# Tuning a minibinder against a bacterial CIA30 family protein

The starting design is a 67-residue minibinder with three helices. It rests its first helix and the following loop against strands and loops of the target, a bacterial CIA30 family protein.

Target sequence: MVVDFGAKEKPWRNIDDVVMGGVSRSQFTVKDGVGIFEGNVSLENNGGFASARSEPRDVDLRGYTGLILRVRGDGKRYGLRLRTRADFDGVSYQAPLPTKAGEWQEVRIPFADFKPVFRGQVVRGAPALDLENIKTFGFIISDKQEGPFKLEVKWVKAYAPVSQKDTASDAAPKTD

Starting binder: QSDKEILKYVREVQEAFEDPPFVELKTNKKIYKKLKKLYKKFDNPEAQAILKKMIKQAKKAIKEQAQ

A model of the two together, with the target as the first chain:
Amino acid sequence: MVVDFGAKEKPWRNIDDVVMGGVSRSQFTVKDGVGIFEGNVSLENNGGFASARSEPRDVDLRGYTGLILRVRGDGKRYGLRLRTRADFDGVSYQAPLPTKAGEWQEVRIPFADFKPVFRGQVVRGAPALDLENIKTFGFIISDKQEGPFKLEVKWVKAYAPVSQKDTASDAAPKTD
Amino acid sequence: QSDKEILKYVREVQEAFEDPPFVELKTNKKIYKKLKKLYKKFDNPEAQAILKKMIKQAKKAIKEQAQ
């Protein structure tokens, strides 16, 4: 368990496009063990995003395959963001988080889906995601998705790889 | 005022600089100019190092967007 809104999760911070002159607004609240990221995206004033970020923590996810989230969205597309201790020119690692309107689902996001980004650009030559030194978790909505949005999150966990014994007929170990 | 307060402020500026998923050329030029003013304002080597890194990143973004 790396994020659990049913437990002692510290308040998340919102970072919206007001930092660049936009007028999008969001809030992040916790109610009945559910983290609620909601607000309105506006494209006015060259804006178009809203985001929320956890308090920093020390997380080591070596040996895991990816993140699994229990979420209920609105059918819009979100991004899941990770930042690490080793700040490589302000890079974050972002993966798509699609949602189905009104439906609680468990979404698996392999670590391989995370791309290094800086200010909206994929950073070629950035290091691989450092699983030993994960610091923050975050959500973002952008891609010109104007209007009201709501993403509900119960928890985020890491999931282990399928056992090599369970997949030995198909799986290729690194020394294959 | 204090070295701690200067550094905290500059770290907050760093967050605001890094988080947007896009920044247009005109906005990058304004940010670059503001960062250079902040660099000259503070006499704190650690804060200046952070600001210098951001100034370099903004200059690179401006160059790439001008292509």

Binder residues Glu15, Glu18 and Asp19 form salt bridges with a patch made of target Arg13, Arg53 and Arg83. The binder loop lies over target Met20 and Phe49, while helix 3 reaches target Asp89 and Phe118.

All complexes here are models, and all outcomes are predictions rather than measurements. Each step mutates the parent, meaning the best design so far, and is compared with it.

## Step 1: Pro21Phe/Lys53Asn

Problem: What follows from Pro21Phe in the binder loop together with Lys53Asn in helix 3?

Solution: Predicted affinity decreases, and the parent stays. Pro21 had nestled against target Phe49, Ile140 and Ser142 and bonded backbone to backbone with target Gly120, while Lys53 paired with target Asp89. The variant cannot be placed reliably. A reshaped loop or the missing charge could be responsible.

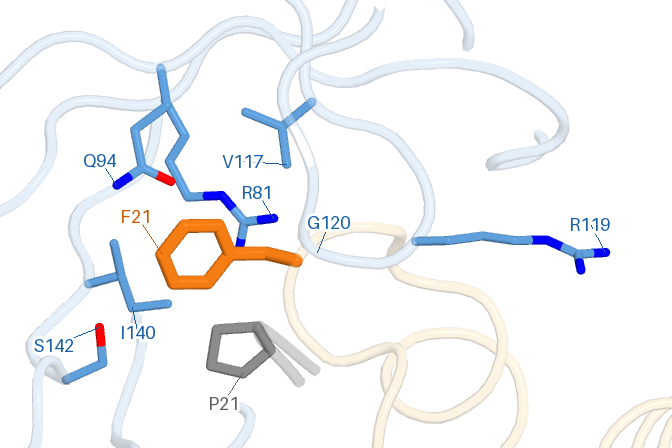
Pro21Phe near target Gly120, Ile140 and Ser142, with the old side chain gray, the new one orange and target residues blue. The close-ups each come from a single predicted structure, whose polar contacts are dashed; only those that persist from model to model count as bonds in the text.

## Step 2: Glu24Val/Ala61Leu

Problem: How does the binder respond to Glu24Val in the loop and Ala61Leu in helix 3?

Solution: Computed binding goes down, so neither is kept. Glu24 had leaned on target Asn46, and Ala61 only grazed target Arg119. With no dependable model of the new complex, these modest contacts leave the loss unexplained.

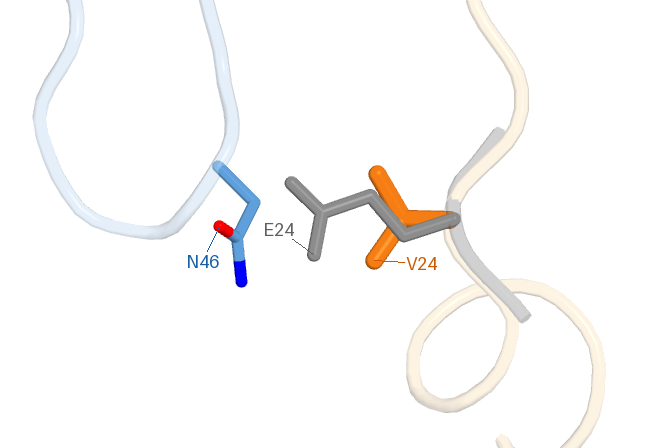
Glu24Val beside target Asn46.

## Step 3: Ala16Leu

Problem: What does Ala16Leu, in helix 1, do on its own?

Solution: It brings a predicted loss and is dropped. Ala16 had fitted against target Val19, whereas the leucine variant finds no clear binding position. Although valine is a hydrophobic neighbor, the space beside it is probably too tight for leucine.

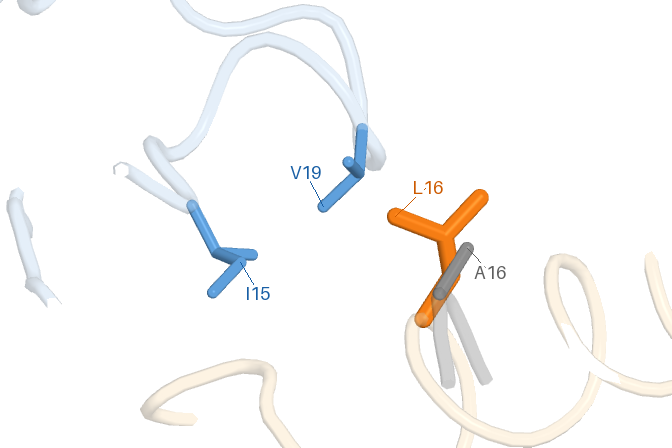
Ala16Leu laid onto the parent's pose, with target Ile15 and Val19.

## Step 4: Ala16Ser/Phe22Lys

Problem: What happens when Ala16Ser in helix 1 accompanies Phe22Lys in the loop?

Solution: Predicted affinity rises, and this becomes the parent. Ser16 still touches target Val19 and adds a hydrogen bond to the backbone of target Asp16. Phe22 had covered target Met20, Gly47 and Gly48, while Lys22 only brushes target Arg119 and Gly120.

Nearby, binder Glu15 gains contact with target Ile15, and binder Asp19 with target Phe49 and Ser51, though Pro21 leaves target Ile140. A small hydroxyl plausibly suits the target loop's exposed backbone, but either mutation could account for the gain.

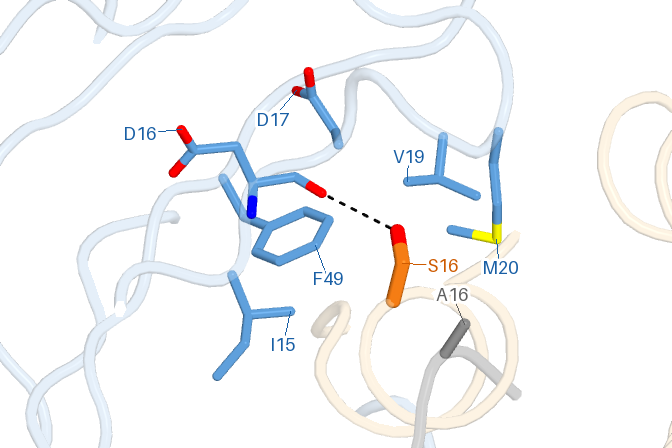
Ala16Ser with target Asp16, Val19, Met20 and Phe49.

## Step 5: Pro20Ser

Problem: How does Pro20Ser, just after helix 1, affect the design?

Solution: The predicted gain is large, and Ser20 is carried forward. Like proline, it rests on target Phe49 and shares a backbone hydrogen bond with target Gly120, but it gives up target Met20.

The new contacts appear elsewhere. Binder Ser16 now also bonds to the backbone of target Val18 and Val19, and binder Phe17 settles on that same Val19. Some contacts with target Phe118, Arg119 and Gly120 lapse. Removing proline's rigid ring may let helix 1 seat more snugly.

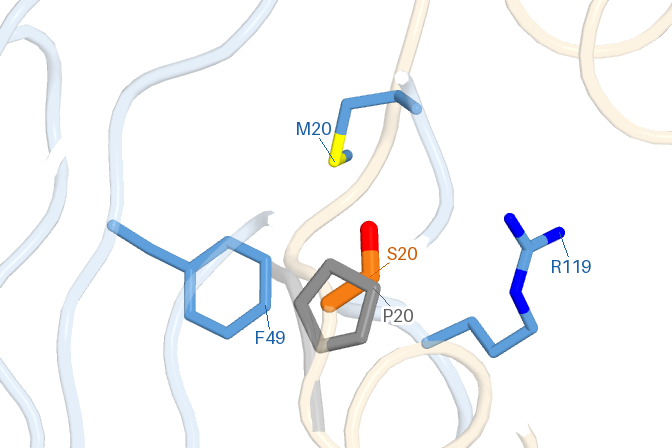
Pro20Ser with target Met20, Phe49 and Arg119.

## Step 6: Glu15Lys/Asp19Leu

Problem: What is the effect of Glu15Lys/Asp19Leu, both in helix 1?

Solution: Predicted affinity falls sharply, and the parent stands. Binder Glu15 had paired with target Arg13 and Arg53. Binder Asp19 had paired with target Arg53, Arg81 and Arg83 and hydrogen-bonded to target Ser51. No trustworthy arrangement emerges for the variant. Lysine would likely be repelled by this positive patch, and leucine cannot balance its charge, though their separate costs are unknown.

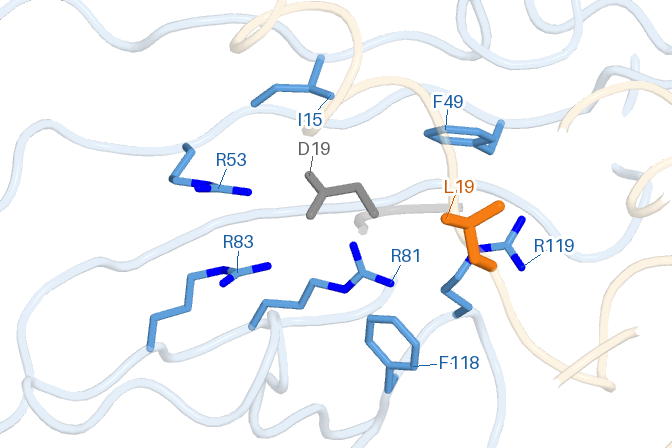
Asp19Leu laid onto the parent's pose, with target Phe49, Arg53, Arg81 and Arg83.

## Step 7: Ser2Thr/Val13Leu

Problem: What comes of Ser2Thr near the binder's N terminus and Val13Leu in helix 1?

Solution: Computed binding is essentially unchanged, and neither is adopted. Binder position 2 has no lasting target contact with either residue. The longer Leu13 reaches target Val19, which valine only skimmed, but binder Glu18 loses its salt bridge to target Arg83. These shifts may offset each other.

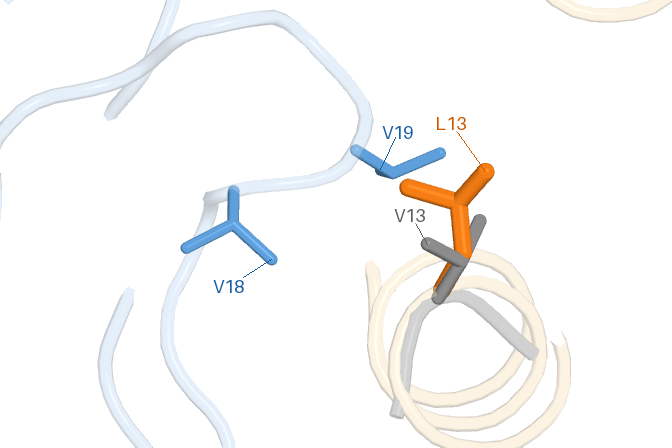
Val13Leu beside target Val18 and Val19.

## Step 8: Glu15Asp/Leu35Phe

Problem: How does the design fare with Glu15Asp in helix 1 and Leu35Phe in helix 2?

Solution: Computed binding goes up, making this the new parent. The shorter Asp15 preserves the salt bridges to target Arg13 and Arg53 and the contact with target Ile15. Leu35 had no consistent partner on the target, but Phe35 meets target Val19.

Binder Glu18 also regains target Phe118 and binder Lys53 pairs with target Asp87, while binder Lys30 loses a hydrogen bond to the backbone of target Met20. Covering the valine with an aromatic ring is a reasonable explanation, but neither mutation is tested alone.

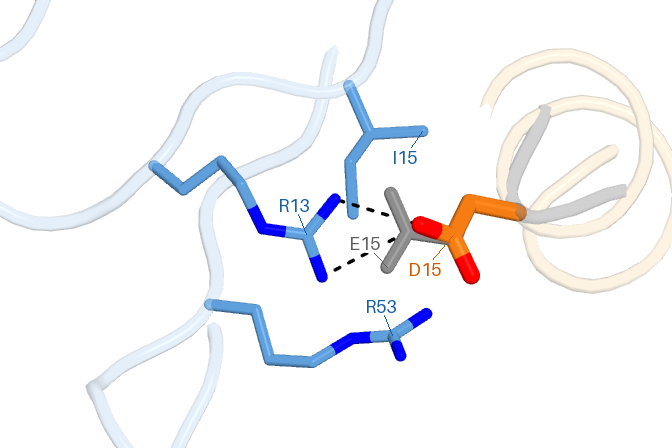
Glu15Asp with target Arg13, Ile15 and Arg53.

## Step 9: Glu12Lys/Lys30Gln

Problem: What do the charge changes Glu12Lys in helix 1 and Lys30Gln in helix 2 produce?

Solution: Predicted affinity holds steady, and the parent remains. Binder position 12 stays out of the interface. Gln30 faintly touches target Asn46, where Lys30 had no stable contact, and binder Asp19 slips off target Phe49. Charge seems to matter little at these outlying positions.

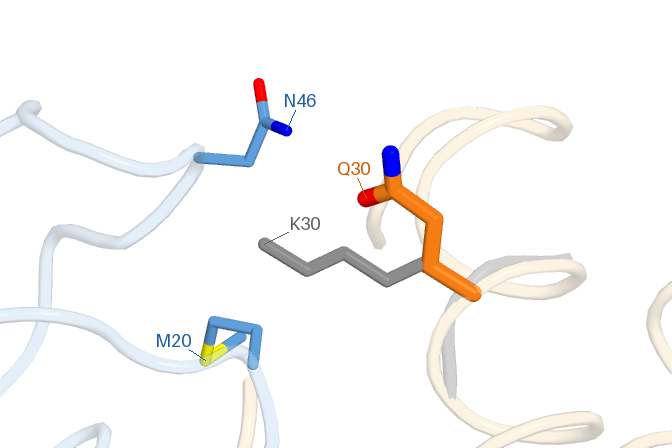
Lys30Gln near target Met20 and Asn46.

## Step 10: Val13Leu/Glu24Pro

Problem: What happens when Val13Leu is combined with Glu24Pro in the loop?

Solution: There is no clear predicted change, so both are set aside. This time Leu13 merely skims target Val18 and Val19, little more than valine did. Pro24 lies against target Asn46, which Glu24 no longer contacts in this parent. Such peripheral contact apparently adds little.

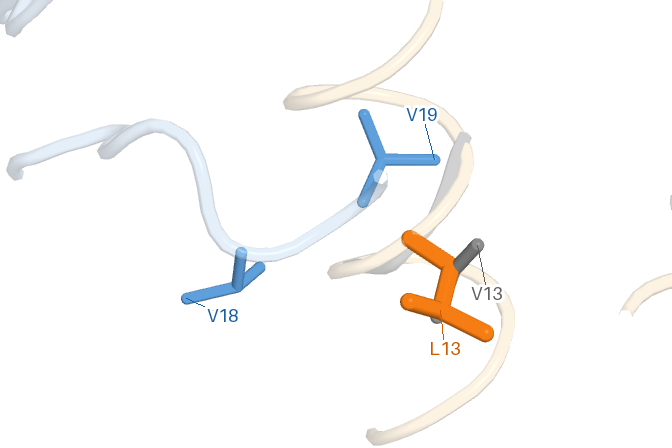
Val13Leu with target Val18 and Val19.

## Step 11: Thr27Val/Lys30Gln

Problem: How does the helix 2 pair Thr27Val/Lys30Gln compare with the parent?

Solution: Computed binding stays level, and the pair is not retained. Val27 sits against target Asn46 as the similarly shaped threonine did, and Gln30 brushes the same residue. Binder Asp19 again loses target Phe49, without evident cost.

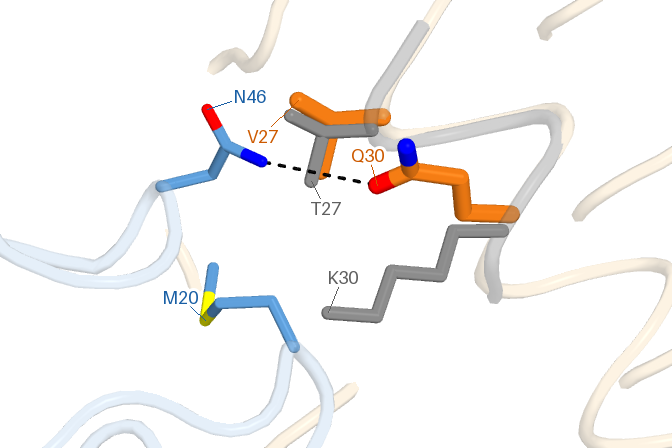
Thr27Val/Lys30Gln near target Met20 and Asn46.

## Step 12: Glu24Pro

Problem: What does the loop mutation Glu24Pro do alone?

Solution: Predicted affinity is about the same, leaving the parent in place. Neither Glu24 nor Pro24 holds a contact with the target here, so the one with target Asn46 in step 10 looks incidental.

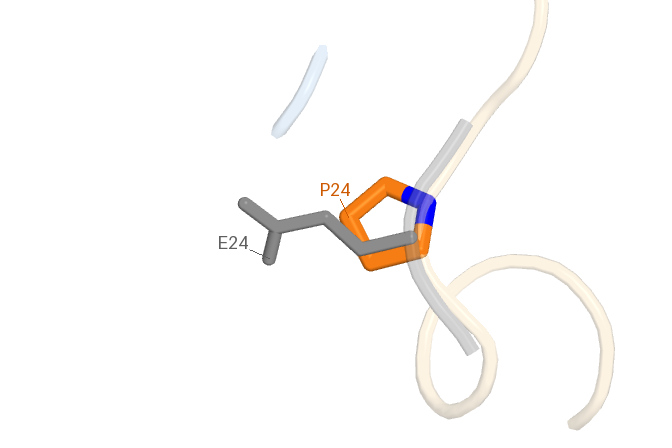
Glu24Pro, with no target residue near enough to be drawn.

## Step 13: Ser16Gly/Gln57Tyr

Problem: What results from Ser16Gly in helix 1 with Gln57Tyr in helix 3?

Solution: A large predicted loss follows, and the variant is discarded. Gly16 only grazes the target and lacks serine's hydrogen bonds to the backbone of target Asp16, Val18 and Val19. Binder Phe17 and Ile31 come away from target Val19, and binder Lys53 from target Asp87.

Tyr57 retains contact with target Phe118 and bonds to target Asp89, whose backbone Gln57 had engaged. The missing hydroxyl is therefore the likelier cause, perhaps compounded by glycine's flexibility in a helix, although tyrosine may contribute.

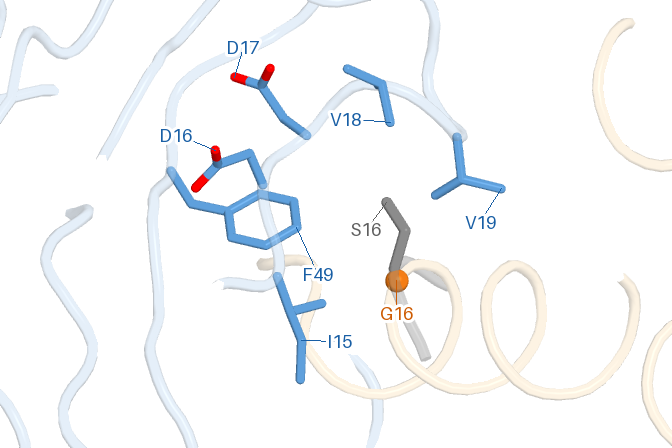
Ser16Gly with target Asp16, Val18, Val19 and Phe49.

## Step 14: Ser16Thr/Phe17Thr

Problem: How does the design respond to Ser16Thr/Phe17Thr, side by side in helix 1?

Solution: Computed binding goes down steeply, so the parent is kept. Thr16 presses on target Val19, Met20 and Phe49 but makes none of serine's hydrogen bonds. Thr17 still touches target Arg119, yet loses Phe17's backbone hydrogen bond to it and the contact with target Val19.

Binder Ile31 and Phe35 also leave that valine, although binder Val13 now reaches it. The extra methyl at position 16 may misalign the hydroxyl, and losing the ring at 17 may loosen the packing. The effects cannot be separated.

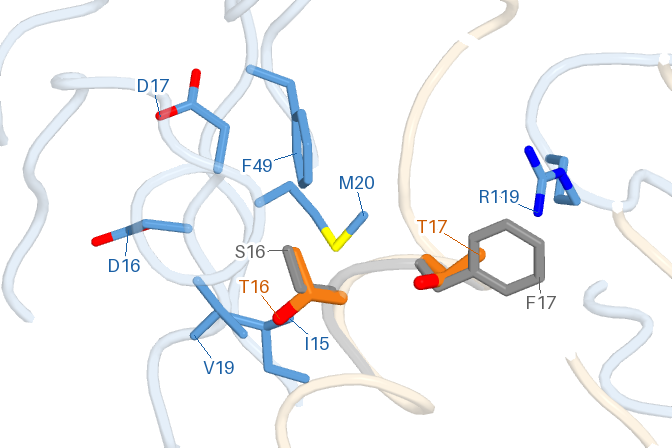
Ser16Thr/Phe17Thr with target Val19, Met20, Phe49 and Arg119.

## Step 15: Thr27Val

Problem: What does Thr27Val in helix 2 do by itself?

Solution: Predicted affinity barely moves, and threonine stays. Both side chains rest on target Asn46, suggesting, as in step 11, that this hydroxyl is dispensable.

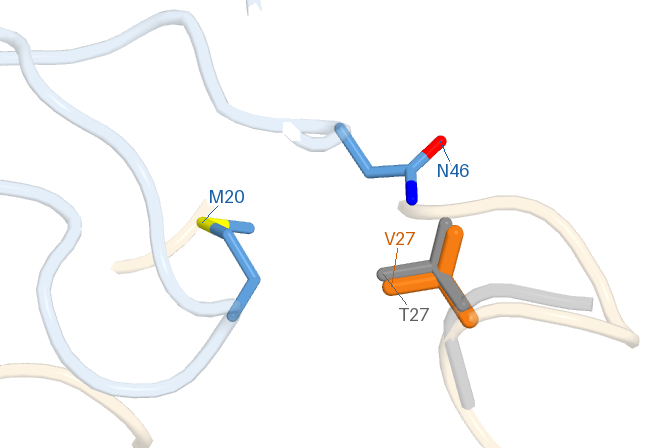
Thr27Val beside target Met20 and Asn46.

## Step 16: Lys22Ile/Lys34Glu

Problem: What follows from Lys22Ile in the loop and Lys34Glu in helix 2?

Solution: Predicted affinity decreases, and neither is taken forward. Ile22 keeps lysine's backbone bond with target Arg119 and its contact with target Gln121, and adds packing against that arginine. Glu34 loses lysine's light touch on target Val18 and Val19.

Binder Ser16 and Phe17 pick up target Met20, but Ser16 stops bonding to the backbone of target Val18 and Val19, and Phe17 leaves the latter. This indirect disturbance may outweigh the added packing.

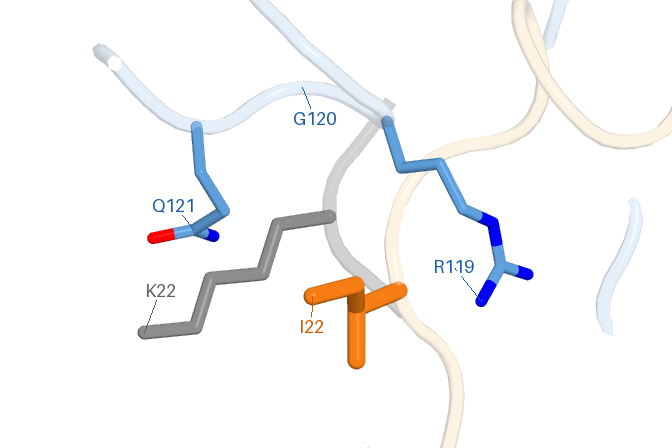
Lys22Ile with target Arg119, Gly120 and Gln121.

## The resulting design

The best design is the one from step 8, carrying Glu15Asp/Ala16Ser/Pro20Ser/Phe22Lys/Leu35Phe. Its predicted affinity is far above that of the start, and its interface is modeled with confidence.

Final binder: QSDKEILKYVREVQDSFEDSPKVELKTNKKIYKKFKKLYKKFDNPEAQAILKKMIKQAKKAIKEQAQ

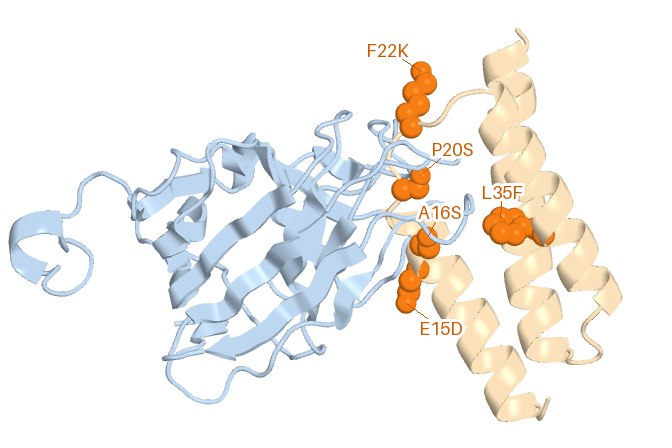
The whole final complex, with the target pale blue, the binder pale orange and the side chains that differ from the start as orange spheres.

## What this target wants from a binder

The predictions favor acidic side chains at binder positions 15, 18 and 19, facing target Arg13, Arg53, Arg81 and Arg83. They favor serine at 16, small and able to hydrogen-bond to the target loop's backbone. Serine is also preferred over proline at 20, the only gain traced to a single mutation.

In the best model, the binder's hydrophobic Phe17, Ile31 and Phe35 surround target Val19, while the backbones of Ser20 and Lys22 engage target Gly120 and Arg119, respectively. Binder Lys53 supplies a positive charge for target Asp87 and Asp89. The mutations tried at binder positions 2, 12, 13, 24, 27 and 30 make little predicted difference.

The predictions argue against leucine at 16. Less directly, since the mutations come in pairs, they discourage glycine or threonine there, removing the acids at 15 and 19, and replacing Phe17, Pro21 or Lys53. Extra packing appears to be a poor trade whenever it disturbs the hydrogen bonds of binder Ser16.